# Side-chain swaps in an antibody Fv against a BON domain-containing protein

The target sequence, from a BON domain-containing protein: MRYEIRVEGHLSETLAKAFPELSRVEMSGQTVLYGPVVDEAHLYGLLARCQSLGLRVVEMRRLPE

The starting Fv, with heavy chain (HC) and light chain (LC) each numbered sequentially: VH: QVQLVQSGAEVKKPGASVKVSCKASGYTFTDYDINWMRQAPGQGLEWMGWILTYSGNTKYADKFQGRVTFTLDTSISTAYMELSRLRSDDTAVYYCARQVSPIYGFDYWGQGTLVTVSS VL: DVVMTQSPLSLPVTLGQPASISCRSSQSLADNKGTSFLHWYLQKPGQSPQLLIYKASERASGVPDRFSGSGSGTDFTLKISRVEAEDVGVYYCMQNFNGLPTFGQGTKLEIK

Predicted starting complex, target first:
């Protein structure tokens, strides 16, 4: 499965290292994290990681394979 | 069958406004964002901006900021582009195109809408 | 603004021969994993643009394998291994790095 997780603001290099399995790009004052997600537990883990780091998730979208 | 169908050609006078519609079918409208481009006669493609169909958030190219407005009617899977204070150099074919994600290109385009601005 | 520069702007080609189109960006289009946000479109005469290649090298659905894209960072190439009559039109590269898309000037491919 592939997902896109969009968070508000810029990720510092230190915070970006918390998502080594994902690609990232900054777009219009937001950071887009994207890539393969193994299963739903992995997805929930990514969202929990966002929350624990104080990241505001704006949008999450499943991407076509 | 994914399709984007735009409204018909328009002829306008300088100073008027135009509103172009882009009706989507064959997919879930709020899963893909809409970008607007234009192409003056004999010229290249120019990006005007995007609208995020889930949130309604917009981004306009600097050249069009203050003159263009994107809106949605998600109940009929339709995006709108309104360009105000038209000038003769706004004569162009206007396109909508969908984008699955900002990390992808524009995979389906509308047929284009010719807007002619003449005195 | 990221400036996209295509060359050549006019490309007459003999039917059945290869063609190559260059696209250069004023800054790197690569993300942290090296994926480049560079896409190629073909606009056939009288038609809307159609996506040929996305992310520099991935063919869009239904695009023949005679089309290939290569390059990374700032320098990109679209190749057609054997030009057919249906390949006539204007080719555009586009970047959407940082969410502010810009297009190259276009390359008009004609059969000579």

All structures and binding effects described here come from computation rather than measurement.

## HC V100D

Relative to the starting design, HC V100D is predicted to weaken the association. In CDR-H3, the valine rests against target P64 while its backbone hydrogen-bonds to target R61. The variant cannot be placed reliably, but a carboxylate probably suits this nonpolar contact poorly. The valine stays.

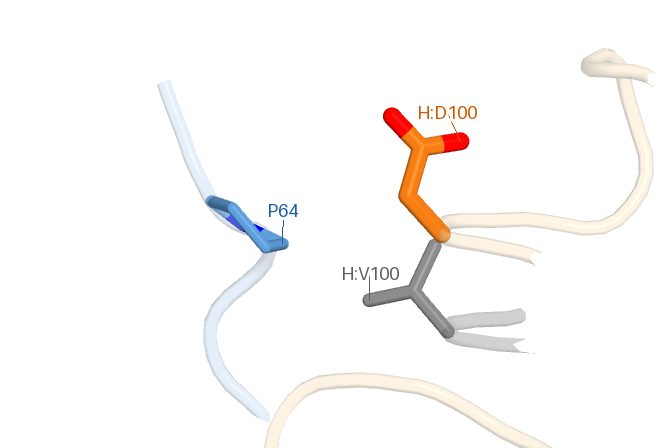
HC V100D beside target P64, with the old side chain in gray, the new one in orange and the target in blue. These views use one predicted model apiece and draw its polar contacts as dashes; the text follows the consensus of the predictions, so the two can differ.

## HC K59V, HC S101I and HC Y104G

With HC K59V, S101I and Y104G in place, the Fv is expected to bind worse. Beforehand, the lysine grazes target S28, the serine hydrogen-bonds to target E4 and the tyrosine lies against target L63. No dependable structure emerges afterwards. Losing the serine hydroxyl or the aromatic ring could explain the decline, and all three swaps are dropped.

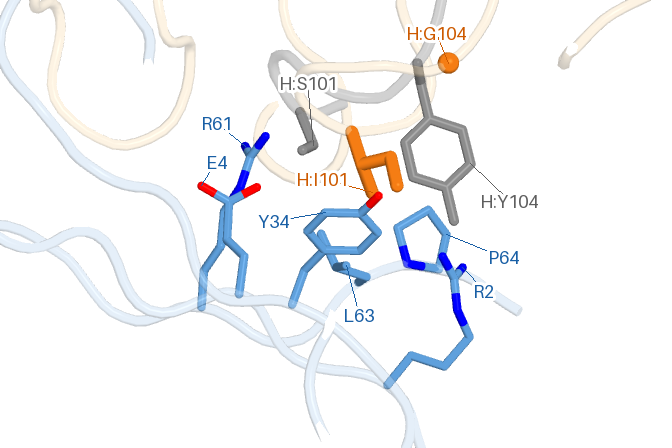
HC S101I and Y104G among target R2, E4, Y34, R61, L63 and P64.

## HC Y54F and HC N57R

Given HC Y54F and N57R, predicted binding is essentially unaltered. In CDR-H2, either ring only brushes target E59. The arginine reaches target E8 and Q30, where asparagine has no stable partner, but hardly engages them. Elsewhere, LC F37 loses its packing against target M27. The starting design remains the current lead.

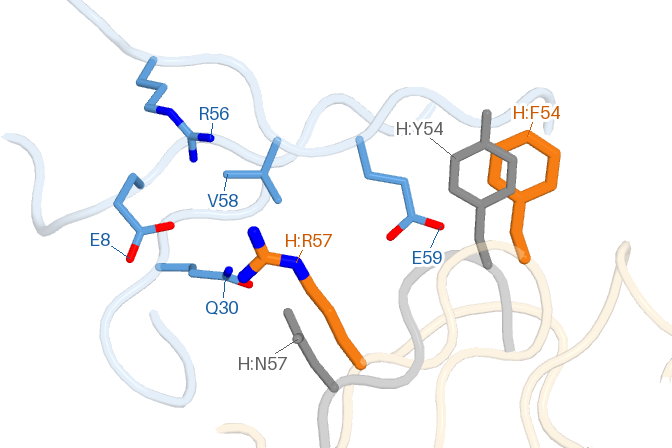
HC N57R and Y54F near target E8, Q30 and E59.

## LC F37L

Relative to the current lead, LC F37L strengthens the modelled association. The CDR-L1 phenylalanine packs against target V25, M27 and Y34, whereas leucine only skims them, so the contacts do not explain the gain. A smaller hydrophobic residue may simply be easier to accommodate against these strands. The swap is carried forward.

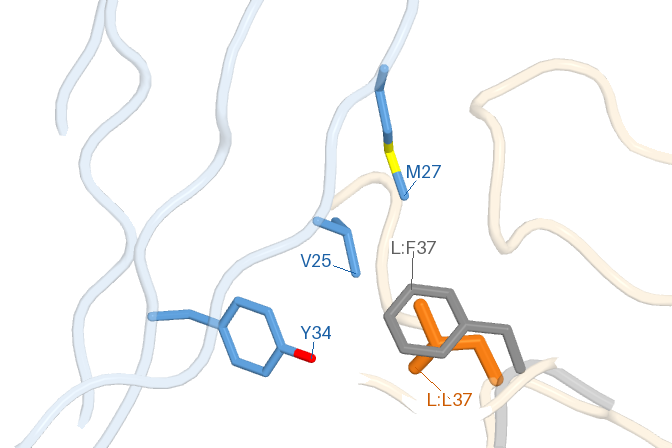
LC F37L facing target V25, M27 and Y34.

## HC Y54F, HC N57R and LC D31E

With HC Y54F, HC N57R and LC D31E in place, the Fv is predicted to bind better. HC F54 still just brushes target E59, but HC R57 now forms a salt bridge with target E8 and lies against Q30. At LC 31, the longer acid trades a hydrogen bond to target Y34 for one to S23 and packs against both. HC W50 gains contact with target S28 and LC K33 with target L22, while LC F97 loses target V25.

The HC pair made little difference earlier, which points toward the glutamate, although the background has also changed. All three swaps enter the current lead.

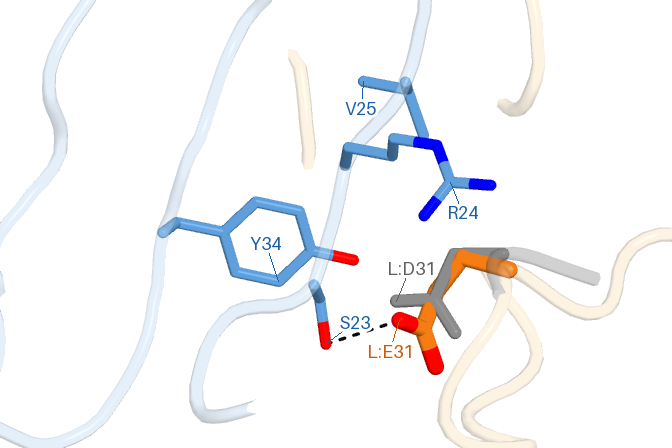
LC D31E beside target S23, R24, V25 and Y34.

## HC F54I, HC Y104W and LC E31N

Given HC F54I, HC Y104W and LC E31N, expected binding is greatly diminished. The outgoing residues respectively graze target E59, pack against L63 and hydrogen-bond to S23. Their replacements cannot be located with confidence. Tryptophan may be too bulky, or asparagine too short, but the effects are inseparable and none of the swaps is kept.

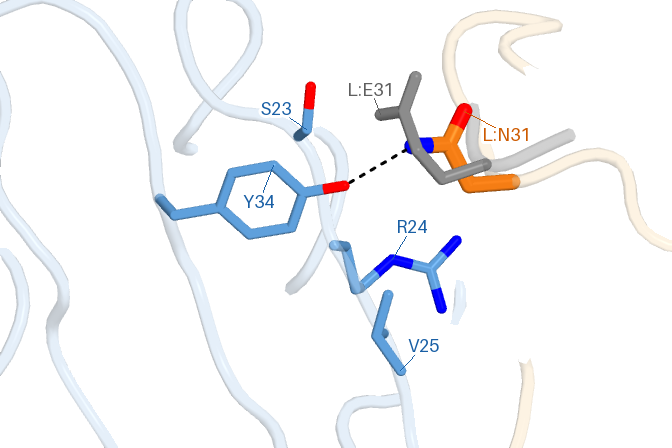
LC E31N with target S23, R24, V25 and Y34.

## HC L52N, LC E31D and LC K33L

Together, HC L52N, LC E31D and LC K33L weaken the computed association relative to the current lead. HC 52 exchanges a glancing contact with target R6 for a hydrogen bond to E59. LC D31 hydrogen-bonds to target S23 and Y34 but no longer packs against the latter. LC L33 stays against target L22 and S23, yet loses E21 and the hydrogen bond to the P20 backbone, which a leucine side chain cannot donate. HC W50 also loses target S28. Either LC swap could be responsible, and the variant is set aside.

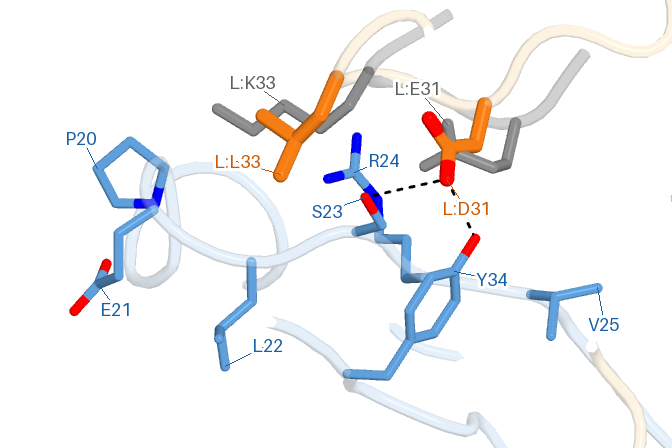
LC K33L and E31D along target P20 to V25 and Y34.

## HC I103P

With HC I103P in place, the Fv is expected to bind worse. Both residues pack against target Y34. HC L52 gains packing against target R6 and HC Y104 a hydrogen bond to target R2, while LC E31 loses target Y34. These contacts give no clear reason for the decline, though proline may constrain CDR-H3 unfavorably in this background. Isoleucine is retained.

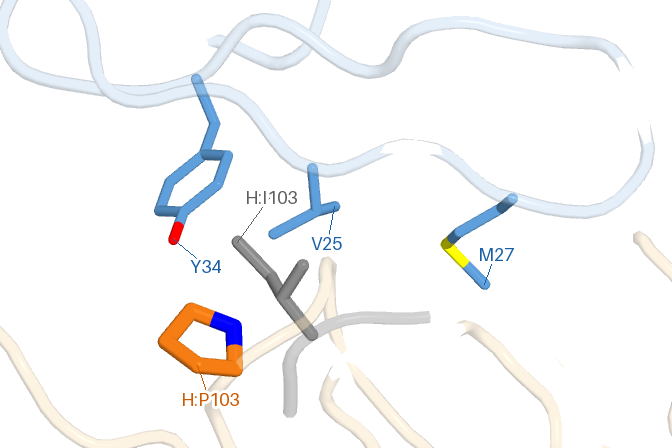
HC I103P near target V25, M27 and Y34.

## HC L52N and LC K33H

Given HC L52N and LC K33H, predicted binding is improved. The asparagine again replaces a faint contact with target R6 by a hydrogen bond to E59. Histidine gives up packing against target E21 and S23, but keeps L22, preserves the bond to the P20 backbone and adds one to S23. Its contrast with leucine suggests that this target loop prefers a hydrogen-bond donor.

Further away, HC K59 settles against target S28, the HC V100 backbone bonds to target R6, and HC Y104 bonds to the backbone of target P64. Both swaps are adopted, and neither can be credited alone.

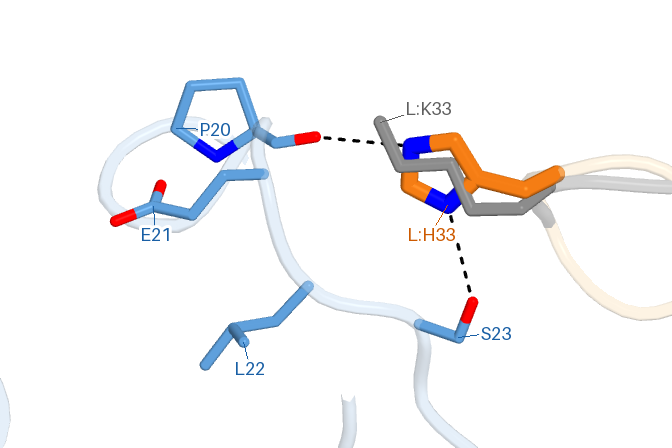
LC K33H beside target P20, E21, L22 and S23.

## HC I103P alongside HC N52 and LC H33

Relative to the updated lead, HC I103P is predicted to weaken the association sharply. Here the isoleucine contacts both target V25 and Y34, and the proline variant has no trustworthy placement. Isoleucine's broader hydrophobic contact may make it costlier to replace in this setting, and it stays.

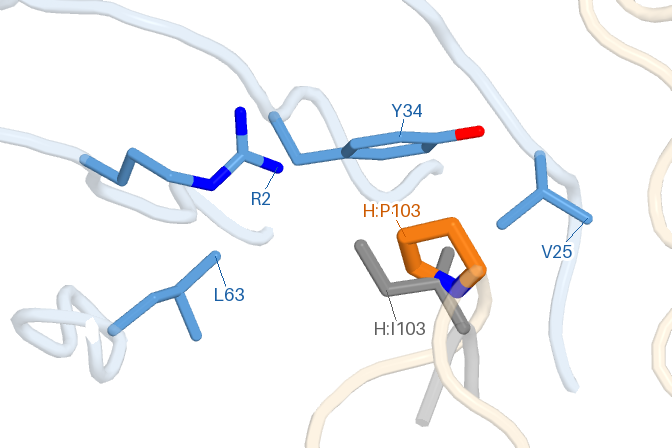
HC I103P with target R2, V25, Y34 and L63.

## LC E31D

With LC E31D alone in place, modelled binding is worse. Glutamate hydrogen-bonds to target S23, whereas aspartate bonds to target Y34. Because the charge is unchanged, the preference probably reflects the reach and geometry afforded by an extra methylene. The current lead keeps glutamate.

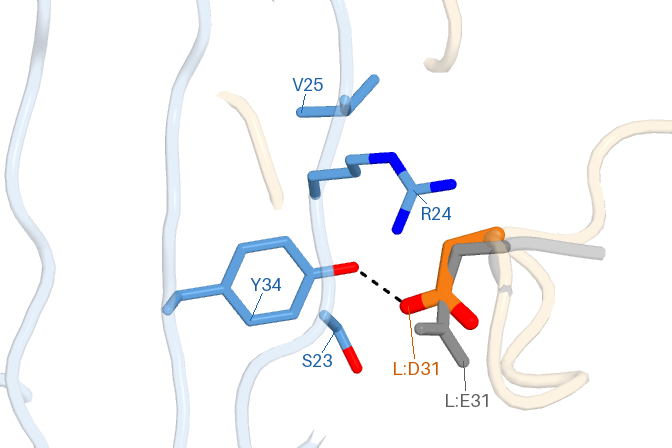
LC E31D near target S23, R24, V25 and Y34.

## LC N98H

Given LC N98H, binding is expected to stay about the same. The CDR-L3 asparagine scarcely reaches target E26, and histidine finds no lasting partner, consistent with a peripheral position. LC E31 gains packing against target S23 and LC F97 against target V25, without evident benefit. The swap is not adopted.

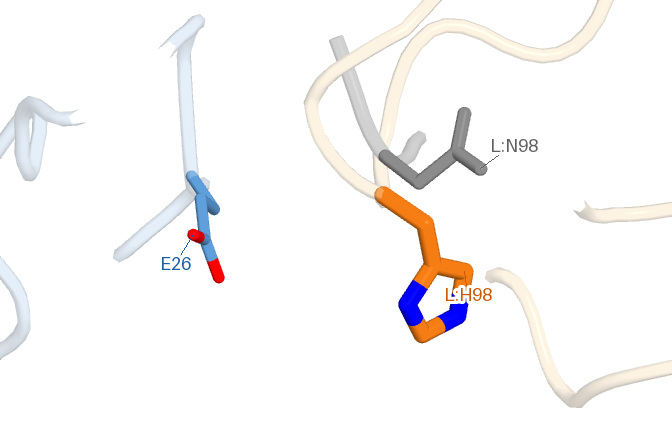
LC N98H and target E26.

## HC D31L

Relative to the current lead, HC D31L weakens the predicted association. The CDR-H1 aspartate hydrogen-bonds through its backbone to target R61, which leucine merely grazes. Also lost are the packing of HC F54 against target E59 and the bonds from HC V100 to target R6 and HC Y104 to target P64. The acid may help seat the loops near the target's arginines, and it is retained.

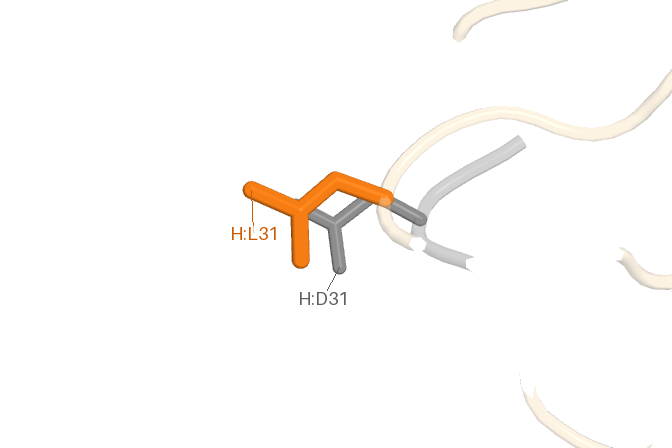
HC D31L, with no target residue close enough to be drawn.

## HC N52D, HC I103P and LC L100D

With HC N52D, HC I103P and LC L100D in place, the Fv is predicted to bind far better. HC D52 exchanges the hydrogen bond to target E59 for salt bridges with R6 and R61, despite the like charge of E59 nearby. HC P103 keeps target Y34 but loses V25, and neither residue at LC 100 makes a persistent contact. HC W50 gains a hydrogen bond to target S28, HC S101 packs against target L63 and LC E31 against target S23. Meanwhile, HC V100 loses its bond to target R6 and HC P102 its contact with target M27.

The salt bridges are the likeliest explanation, since proline alone was unfavorable twice, but the swaps may depend on one another. All three are carried forward.

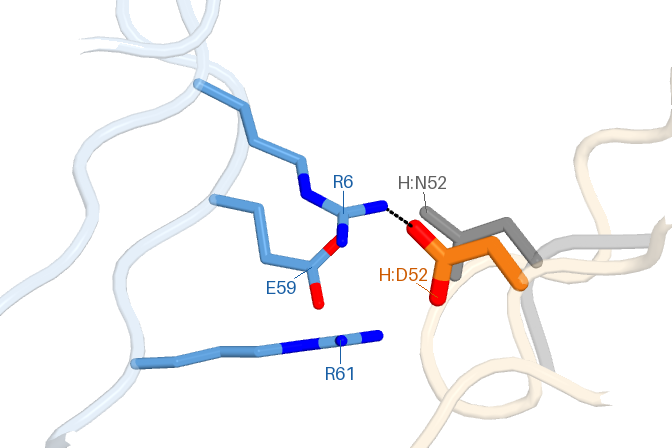
HC N52D among target R6, E59 and R61.

## HC K59S, HC V100Y and HC P102L

Given HC K59S, V100Y and P102L, computed binding is greatly diminished. The serine hydrogen-bonds to target S28, where lysine packs. The tyrosine keeps valine's contacts with target R61 and P64 but loses L63, and the leucine extends from target V25 to M27 and V32. HC W50 and HC R57 both lose their hold on target S28, and HC R57 now lies against target V58, near the like-charged target R56. Larger CDR-H3 residues may displace CDR-H2, although the serine could also contribute. The current lead is unchanged.

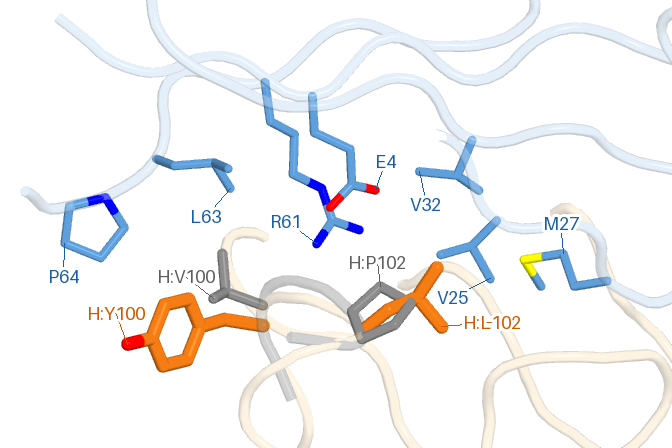
HC V100Y and P102L with target V25, M27, V32, R61, L63 and P64.

## HC D31E, HC D52W and LC E31M

Relative to the current lead, HC D31E, HC D52W and LC E31M are predicted to weaken the association severely. The variant's position on the target is uncertain, so the fate of the HC 31 backbone bond to target R61 is unknown. Tryptophan cannot reproduce the salt bridges to target R6 and R61, and methionine is a poor hydrogen-bond partner for target S23. Either loss could matter, and the swaps are discarded.

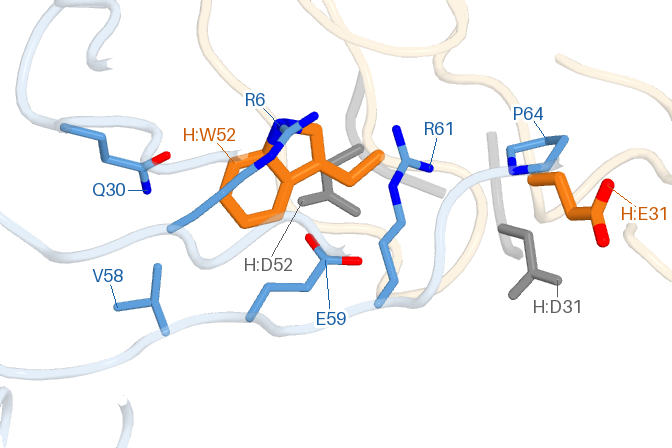
HC D52W and D31E near target R6, E59 and R61.

## What the target asks of a binder

The best design combines HC L52D, Y54F, N57R and I103P with LC D31E, K33H, F37L and L100D. It has a confidently modelled interface and is predicted to bind far better than the starting Fv.

Its sequence: VH: QVQLVQSGAEVKKPGASVKVSCKASGYTFTDYDINWMRQAPGQGLEWMGWIDTFSGRTKYADKFQGRVTFTLDTSISTAYMELSRLRSDDTAVYYCARQVSPPYGFDYWGQGTLVTVSS VL: DVVMTQSPLSLPVTLGQPASISCRSSQSLAENHGTSLLHWYLQKPGQSPQLLIYKASERASGVPDRFSGSGSGTDFTLKISRVEAEDVGVYYCMQNFNGDPTFGQGTKLEIK

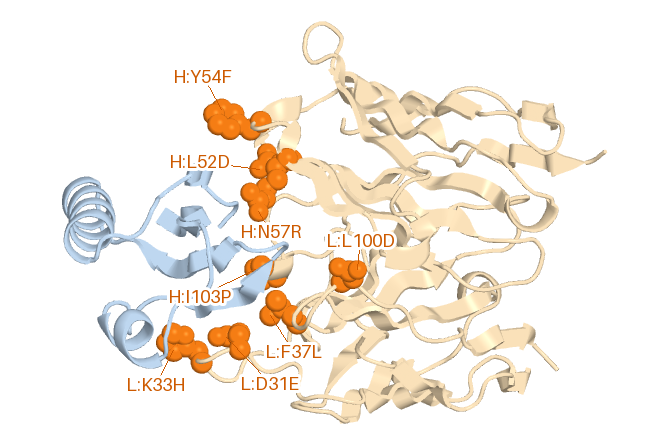
The whole final complex, with the target in pale blue, the binder in pale orange and side chains that differ from the start as orange spheres.

The predictions favor complementary charge across the target's strands: aspartates at HC 33 and HC 52 facing target R6 and R61, another at HC 31, and arginine at HC 57 facing target E8. Beside these, HC W50, R57 and K59 hold the target loop at S28.

Along target P20 to R24, they favor polar CDR-L1 residues able to hydrogen-bond, namely LC E31, N32 and H33. The nonpolar contacts appear to suit moderately sized side chains, with leucine preferred to phenylalanine at LC 37 near target V25, and HC V100 against target L63 and P64. HC S101 bonds to target E4, HC P102 and P103 meet target V25 and Y34, and HC Y104 engages target R2, L63 and P64.

The predictions argue against aspartate at HC 100 or LC 31, leucine at HC 31, and proline at HC 103 without its accompanying swaps. Less directly, since the evidence comes from combined swaps, they also disfavor enlarging CDR-H3 side chains or replacing polar contacts with hydrophobic ones.